Reading a nanobody's grip on glutaredoxin, one variant at a time

The surface this nanobody covers on glutaredoxin is a mixed one: an exposed strand rich in aromatic and greasy side chains, a short loop beside it, and a helix that offers acidic groups. Lysines line the opposite edge. A binder here has to satisfy both oily and charged neighbors.

Everything below, structures and outcomes alike, is computed; nothing has been measured in an assay.

Target, glutaredoxin: MKAVVYSRDNCQWCDRVRQLFKSVDIKYIEYKYGVDYTKQEFQQEFGCDATFPQIQIDNKHIGGCKDTLHYLKTKNLI
Starting nanobody: QVQLQESGGGLVQAGGSLRLSCAASGTISFFVRSGWYRQAPGKEREFVAAIRILGSTNYADSVKGRFTISRDNAKNTVYLQMNSLKPEDTAVYYCAVEQRSLGGPSTEEYWGQGTQVTVSS

In silico complex, binder last:
Amino acid sequence: MKAVVYSRDNCQWCDRVRQLFKSVDIKYIEYKYGVDYTKQEFQQEFGCDATFPQIQIDNKHIGGCKDTLHYLKTKNLI
Amino acid sequence: QVQLQESGGGLVQAGGSLRLSCAASGTISFFVRSGWYRQAPGKEREFVAAIRILGSTNYADSVKGRFTISRDNAKNTVYLQMNSLKPEDTAVYYCAVEQRSLGGPSTEEYWGQGTQVTVSS
């Protein structure tokens, strides 16, 4: 299981997702706003009202931090 | 390790079209940047087009308006639609990707073996 995290600086929910993945030993790749993509690119992919973070697992868009927690519970990983 | 396989090359008359495909092996959709390069006989390899992780594109001036790069993440495949082809577009076309390393900001670069495109007058 591999995850992708789309994050930004100064983001408490991004910190929580990183902590979650580390606690359950899920490997992840992180792309950071302003370094790896622009605001326009983020909004085009995830919607103009999308917030940080956005998470994908095994090429499936999961959502934010709470959606990720729910997803992992349904997979019996937490 | 990423392995790239280009396809869709061939011989075409000037003004024609071709669509190149670049299939990536493995379970990878983590390309920071995917792109196409070309090398004509006796020339250095040159940039053609690239698409970044969230879909922004950029093109060499010589192909703008004629070539379109796109991506299908579900198939791990990058495409180059080449329209209004000219004899000057004759080259071996290579696919290249930059993959983000797990746990770090560094990237690794992978290249395909190339596919020949020949545009006759």
């Amino acid at each position: 299981m591999k995850a992708v995290v789309y994050s930004r600086d100064n983001c408490q929910w991004c910190d929580r997702v990183r902590q979650l993945f580390k606690s359950v030993d899920i490997k992840y790749i992180e792309y950071k706003y302003g370094v790896d993509y622009t605001k326009q690119e983020f909004q085009q992919e995830f919607g103009c009202d999308a917030t940080f973070p956005q998470i994908q697992i095994d090429n499936k868009h999961i959502g934010g931090c709470k959606d990720t927690l729910h997803y992992l519970k349904t997979k019996n990983l937490i | 390790q990423v392995q790239l396989q280009e396809s869709g090359g061939g011989l075409v008359q000037a003004g024609g079209s071709l669509r190149l495909s670049c299939a990536a092996s493995g379970t990878i959709s983590f390309f920071v940047r995917s792109g196409w390069y070309r090398q004509a006989p006796g020339k250095e390899r040159e940039f053609v087009a690239a698409i970044r992780i969230l879909g922004s594109t950029n093109y060499a001036d010589s192909v703008k308006g004629r070539f379109t790069i796109s991506r299908d993440n579900a198939k791990n495949t990058v495409y180059l639609q080449m329209n209004s082809l000219k004899p000057e577009d004759t080259a071996v076309y290579y696919c290249a990707v930059e993959q983000r390393s797990l746990g770090g900001p560094s990237t690794e670069e992978y290249w395909g073996q190339g596919t020949q495109v020949t545009v006759s007058s």

Numbering simply counts along each chain as shown, not by an antibody scheme. On the target, the strand is Y28, I29, E30 and Y31, with Y6 on a neighboring strand. The loop holds V35, D36 and Y37, the helix contributes E41, F42 and E45, and the lysines are K2, K22 and K27. The binder reaches out with three loops, CDR1, CDR2 and CDR3. Each variant is compared with the reference, meaning the best design so far. The starting nanobody is the first reference, and the model cannot place it reliably on the target, so its contacts are unknown.

1. Q: What happens with L54Y + R100Q? L54 sits in CDR2 and R100 in CDR3. The first mutation swaps a greasy side chain for a larger aromatic one, and the second trades a positive charge for a neutral polar group. No contacts can be assigned to either old residue.
A: The variant ranks worse, and the reference stays. It has no reliable placement either, so the contacts cannot say which mutation hurts.

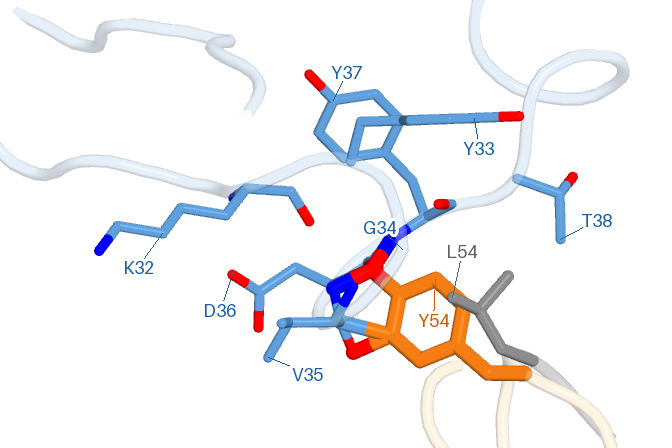
L54Y in close-up, with the old side chain gray, the new one orange and target residues including V35, D36 and Y37 blue; the old binder is laid onto the new pose. In every panel, a dashed line is a polar contact in that particular model; the text goes by what most predictions agree on, which may be fewer bonds.

2. Q: Does S56D + L102F suit the site? S56, in CDR2, gains a negative charge, while L102, in CDR3, becomes a bulkier aromatic. What the old residues touch is again unknown.
A: This pair is predicted to weaken binding, so the reference is unchanged. The new side chains have no dependable contacts, and the result remains unexplained.

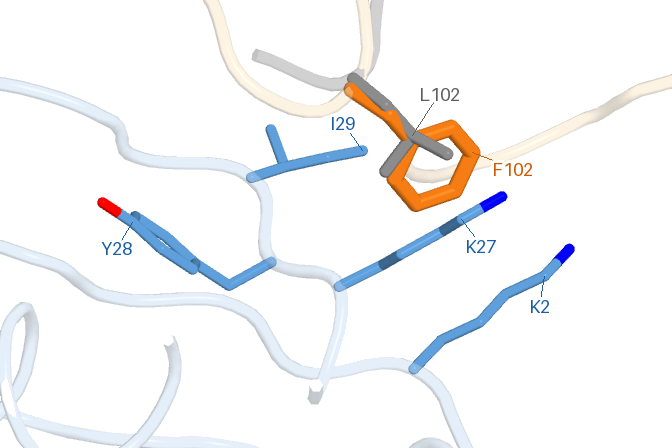
L102F in close-up, near the target's K2, K27, Y28 and I29.

3. Q: How does F30Y + R52W + L102Q fare? F30 in CDR1 gains a hydroxyl, R52 in CDR2 gives up its positive charge for a large aromatic ring, and L102 in CDR3 turns polar. The reference still offers no trustworthy contacts for any of them.
A: The trio is predicted to be damaging, and the reference is kept. Losing the charge of R52 may contribute, but three mutations moved together and no firm pose separates them.

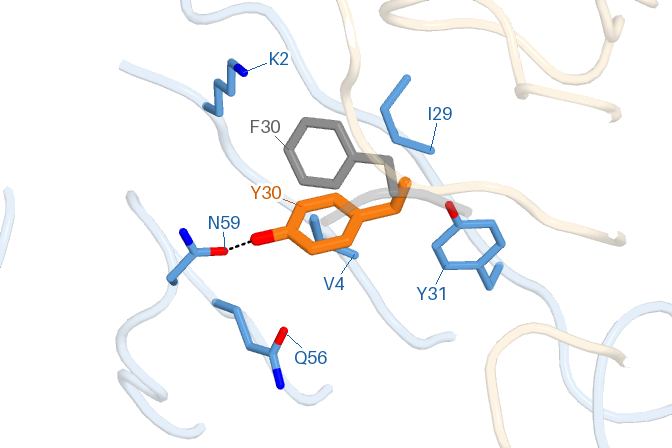
F30Y in close-up, with I29 and Y31 among the target residues drawn.

4. Q: What about F30L + I53L + Q99E? A CDR1 aromatic becomes a smaller greasy residue, a CDR2 isoleucine becomes its isomer leucine, and a CDR3 glutamine becomes acidic. The old residues have no assignable contacts.
A: The variant ranks better and becomes the new reference. The model now settles on a pose. In it, the backbone of L30 hydrogen-bonds to the target's Y31, and L53 rests against the same tyrosine. E99 has no lasting contact with the target. A greasy side chain at 53 plausibly suits the aromatic Y31, but the gain belongs to the three mutations jointly.

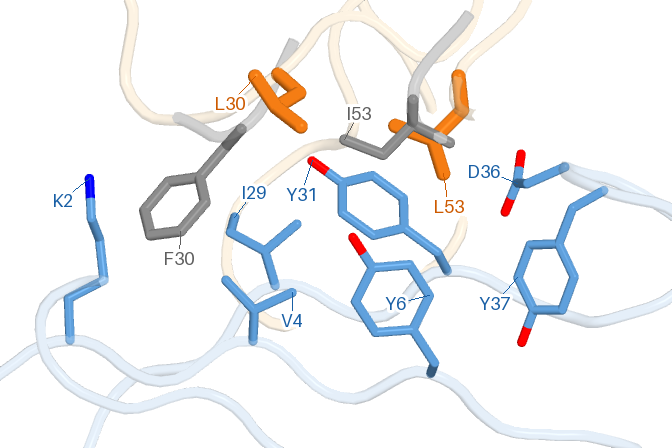
F30L and I53L in close-up, around the target's I29, Y31 and D36.

5. Q: Can CDR2 take L54R + G55S? In the reference, L54 lies against the target's Y37, E41 and E45, while G55 only grazes E41. The variant puts a long, positively charged side chain at the first position and a small polar one at the second.
A: It is predicted to bind worse, and the reference holds. The reliable pose is gone. Arginine might look attractive next to two glutamates, yet its charge apparently does not make up for the lost greasy contact, though G55S may share the blame.

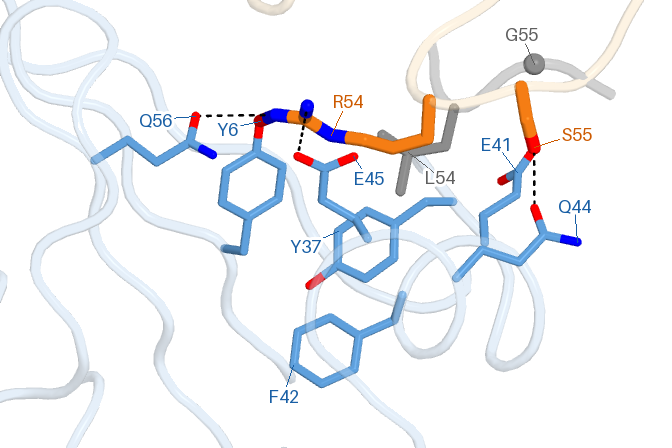
L54R and G55S in close-up, facing the target's Y37, E41 and E45.

6. Q: What follows from V32A + S101G + L102S? V32, in CDR1, packs against the target's Y31. In CDR3, S101 makes slight contact with I29, and L102 covers K27 and I29. All three side chains shrink.
A: The variant ranks far worse and is not carried forward. No dependable contacts remain. Trimming greasy surface at 32 and 102 is a likely cause, but this trial cannot divide the loss.

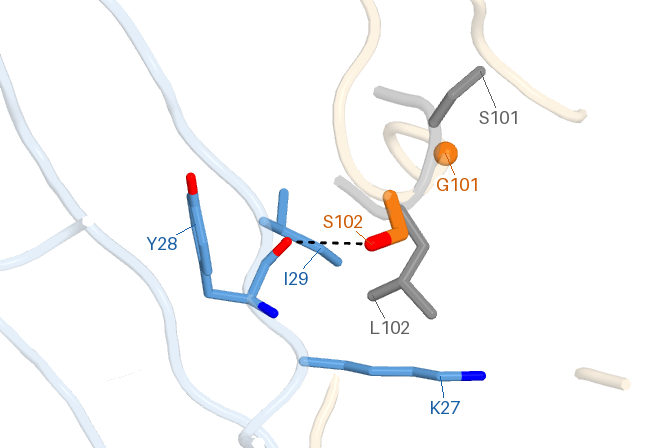
S101G and L102S in close-up, by the target's K27, Y28 and I29.

7. Q: And with V32 left alone, as S101G + L102S? The old contacts are the same: S101 lightly on the target's I29, L102 on K27 and I29.
A: The pair still ranks worse, though not by the large margin seen when V32A is added, and the reference stays. That difference suggests V32 is worth keeping. The placement is lost here too, plausibly because serine is smaller and more polar than leucine.

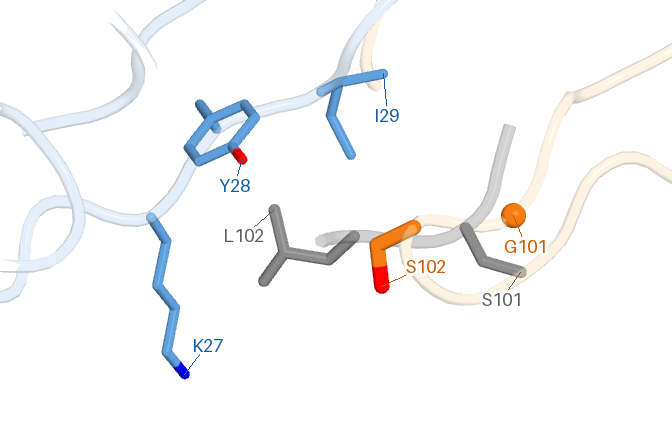
S101G and L102S without V32A, beside the target's K27, Y28 and I29.

8. Q: What does S101G do in different company, as S101G + T107D? S101 has its slight contact with the target's I29, and T107, farther along CDR3, has no steady contact. The second mutation adds a negative charge.
A: The variant is predicted to bind better and is the new reference. G101 still grazes I29, and D107 touches nothing steadily. Elsewhere, the binder's S29 even loses a hydrogen bond to the target's Y31, so the contacts do not explain the gain. The result does show that S101G can be tolerated, which points to L102S as the likelier problem in the previous pair.

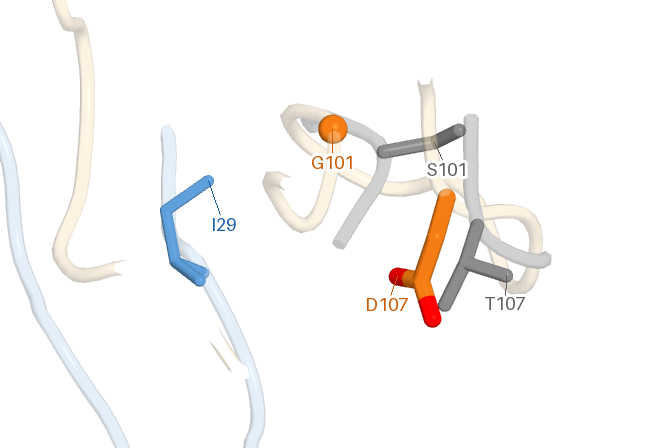
S101G in close-up, next to the target's I29.

9. Q: Is there room for S29Q + R100Y + G101F? The binder's S29, in CDR1, packs on the target's I29, which G101 only brushes. R100 does much more: it lies over I29 and Y31, hydrogen-bonds to the backbone of E30 and forms a salt bridge with D36.
A: The trio is predicted to weaken binding by a large margin, and the reference remains. The confident pose disappears. Tyrosine cannot supply the positive charge that pairs with D36, a probable part of the loss, although the two other enlarged side chains may matter as well.

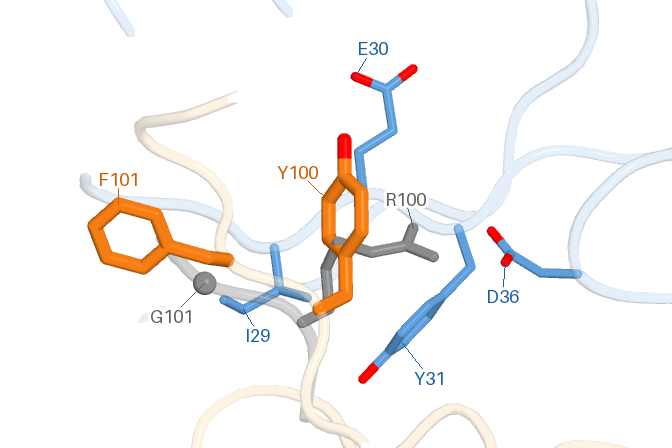
R100Y and G101F in close-up, with the variant laid onto the earlier design's pose, near the target's I29, E30, Y31 and D36.

10. Q: What does L54Y do by itself? L54 now touches the target's Y6, Y37, E41 and E45.
A: It ranks far worse, so the reference does not change. With only one mutation, the damage belongs to L54Y. The model no longer places the binder with confidence. The larger tyrosine, with its polar hydroxyl, probably does not fit the space that leucine fills.

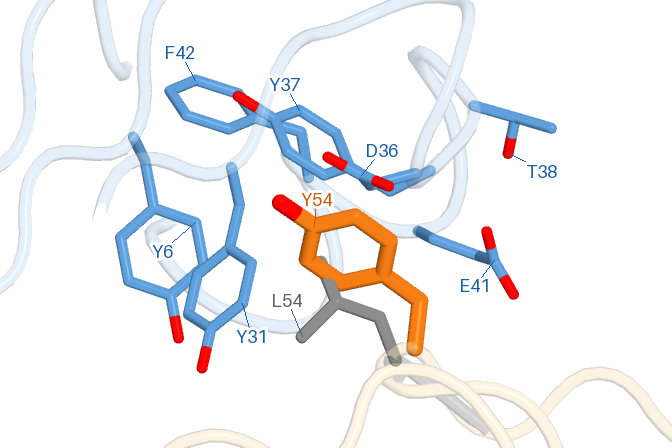
L54Y in close-up, with the variant laid onto the earlier design's pose, around the target's Y6, Y37 and E41.

11. Q: Can a side chain be added in CDR3 with G103M? G103 has none, but its backbone hydrogen-bonds to the backbone of the target's Y28.
A: The mutation is predicted to be advantageous, and the variant becomes the reference. M103 keeps the backbone pairing and also covers K27 and Y28. Its long, greasy side chain likely adds contact where glycine had none to offer, and as the only change it earns the credit.

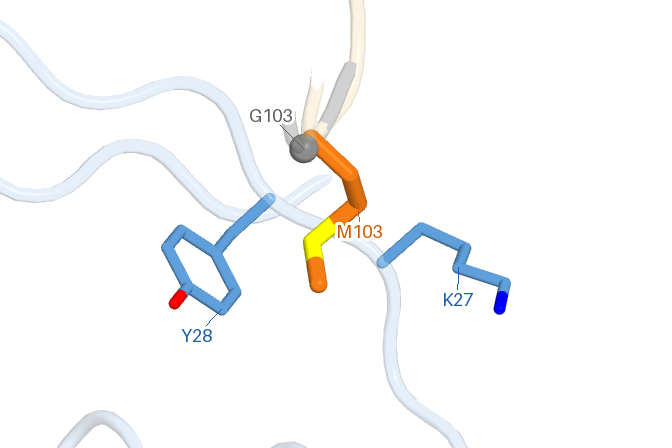
G103M in close-up, against the target's K27 and Y28.

12. Q: What if three contact residues change at once, as R52L + L54V + L102V? R52's side chain hydrogen-bonds to the backbone of the target's V35. L54 meets Y6, Y37, E41 and E45, and L102 meets K27, Y28 and I29.
A: The variant is predicted to bind far worse, and the reference stands. No reliable contacts survive. Leucine cannot replace arginine's hydrogen bond, and valine is shorter than leucine, so each mutation may contribute; the shares are unknown.

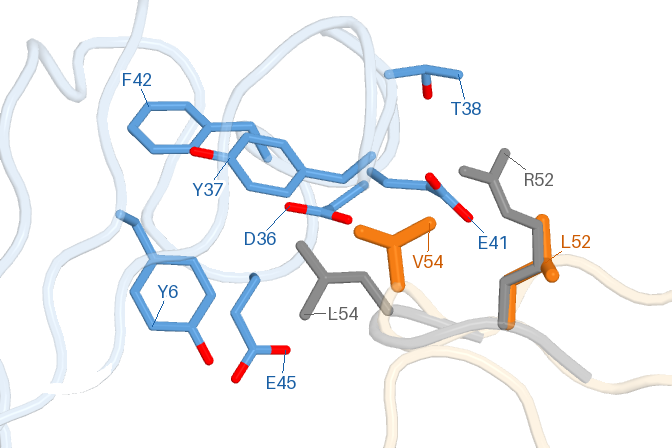
R52L and L54V in close-up, with the variant laid onto the earlier design's pose, near the target's D36, Y37, E41 and E45.

13. Q: How does CDR2 respond to L53I + L54G? L53 packs on the target's Y31, while L54 spans Y6, Y37, E41 and E45. One leucine becomes its branched isomer, and the other loses its side chain entirely.
A: Predicted binding falls steeply, and the reference is retained. The pose is no longer dependable. Glycine leaves nothing to fill the place of L54, a likely factor, though the effect of L53I is not separated.

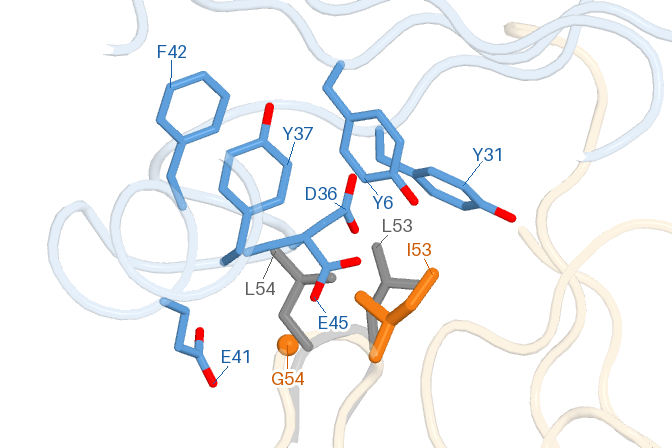
L53I and L54G in close-up, with the variant laid onto the earlier design's pose, by the target's Y6, Y31, Y37 and E41.

14. Q: Are the two serines replaceable, as in S29N + S56I? The binder's S29 rests on the target's I29. S56 makes two hydrogen bonds to E41, one of them from its backbone.
A: The pair is predicted to be strongly damaging, so the reference is unchanged. The confident placement vanishes. Isoleucine's side chain cannot hydrogen-bond, which may cost the link to E41, but S29N could also be involved.

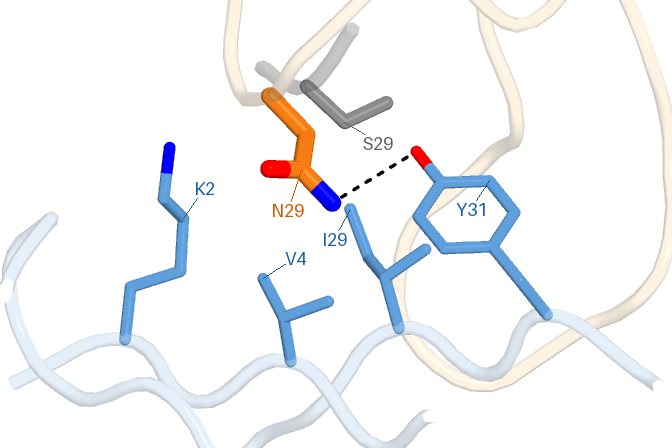
S29N in close-up, near the target's I29 and Y31.

15. Q: What does R52Q + L102G change? R52's side chain holds the backbone of the target's V35 through a hydrogen bond, and L102 covers K27, Y28 and I29. Glutamine is shorter and uncharged; glycine has no side chain.
A: The variant ranks far worse, leaving the reference in place. Its contacts cannot be read with confidence. Removing all of L102's greasy surface is a plausible reason, with R52Q a possible partner in the loss.

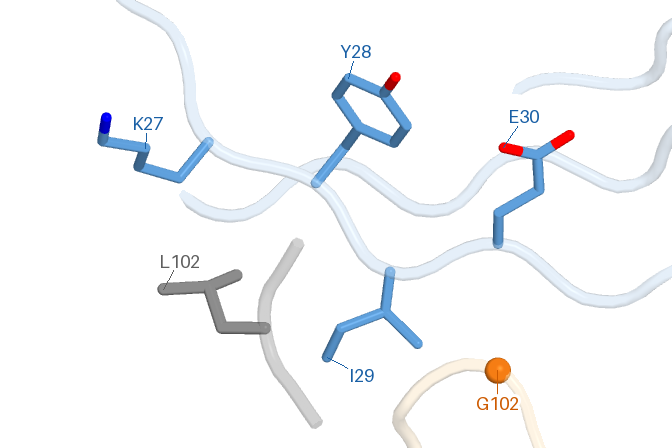
L102G in close-up, with the variant laid onto the earlier design's pose, beside the target's K27, Y28 and I29.

16. Q: Do positions away from the target matter, as in S34A + G104S? S34, in CDR1, and G104, in CDR3, have no steady contact with it. One mutation removes a hydroxyl and the other adds one.
A: The variant is predicted to strengthen binding and becomes the reference. Neither new residue touches the target steadily, and L54 loses its contact with Y6. Nothing at the interface accounts for the improvement, nor can it be assigned to one mutation.

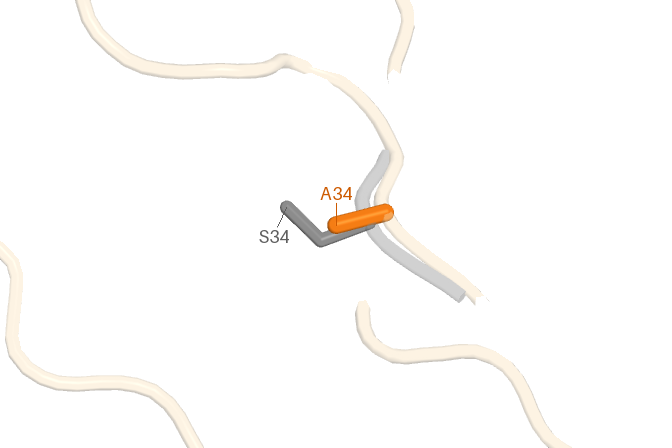
S34A in close-up, with no target residue close enough to be drawn.

17. Q: Might a positive charge help next to E41, in L53I + S56R? L53 packs on the target's Y31, and S56 makes its two hydrogen bonds to E41.
A: The pair ranks far worse, and the reference stays. This time the pose persists. I53 touches Y31 and D36, R56 keeps the backbone hydrogen bond and packs on E41, and L54 regains Y6. On contacts alone the variant looks sound, so they do not explain the large drop.

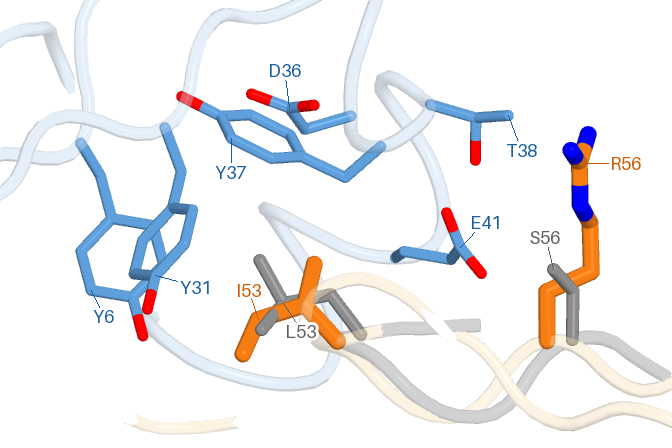
L53I and S56R in close-up, around the target's Y31, D36, Y37 and E41.

18. Q: Can histidine stand in for arginine, in S29I + R100H? The binder's S29 packs on the target's I29. R100 covers I29 and Y31, hydrogen-bonds to the backbone of E30 and pairs with D36.
A: The variant is predicted to be far worse, so the reference is kept. Its placement is unreliable. Histidine is shorter and usually mostly uncharged near neutral pH, making it a weaker partner for D36, though S29I may add to the damage.

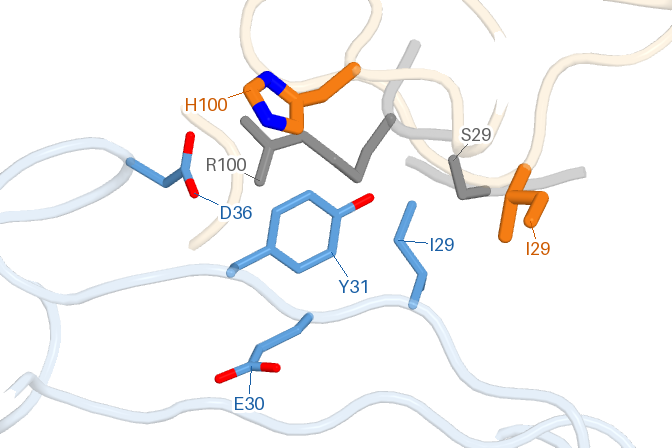
S29I and R100H in close-up, near the target's I29, E30, Y31 and D36.

The overall best is therefore the S34A + G104S variant, which also carries F30L, I53L, Q99E, S101G, T107D and G103M. It ranks far better than the starting nanobody, and its modelled interface is moderately confident.

Final nanobody: QVQLQESGGGLVQAGGSLRLSCAASGTISLFVRAGWYRQAPGKEREFVAAIRLLGSTNYADSVKGRFTISRDNAKNTVYLQMNSLKPEDTAVYYCAVEERGLMSPSDEEYWGQGTQVTVSS

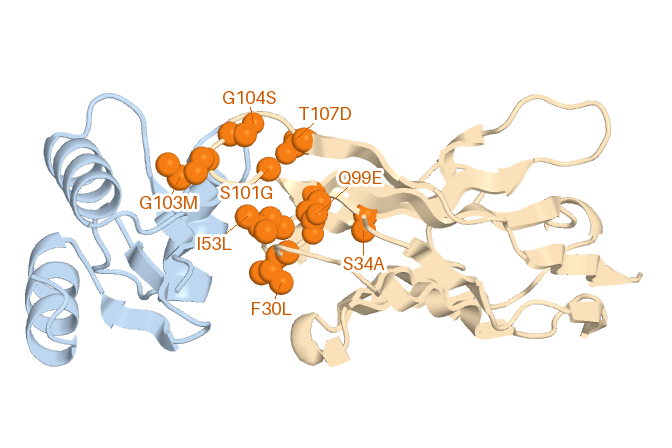
The whole final complex, with glutaredoxin pale blue, the nanobody pale orange and the side chains that differ from the start shown as orange spheres.

What does this target want from a binder? The predictions favor a medium-sized greasy side chain at 54, set against Y37, E41 and E45. Tyrosine fails there even alone, and variants with arginine, valine or glycine also lose, though in company. Leucine is likewise favored at 102, over K2, K27, Y28 and I29: phenylalanine, glutamine, serine, valine and glycine all appear in losing variants, never alone. Methionine at 103 has the clearest support of any gain, extending the cover over the lysine edge and Y28.

Arginine looks best at 100, where it meets D36, the backbone of E30 and the faces of I29 and Y31. Glutamine, tyrosine and histidine all lose there. At 52, arginine's hydrogen bond to the backbone of V35 also seems worth keeping, since tryptophan, leucine and glutamine do no better. Those variants all carried other mutations, so the case is strong but not isolated.

Against Y31, the predictions favor valine at 32 and leucine at 53; returning 53 to isoleucine loses twice, each time with a partner. Small serines at 29 and 56 are the safer choice, as every larger replacement tried sits in a losing variant.

The main things to avoid are trimming the greasy contacts, giving up the arginine charges, and assuming that a positive charge near the helix's glutamates must help. Finally, some predicted gains come with mutations that barely meet the target or miss it altogether, so contacts are a guide to this site, not a full account of it.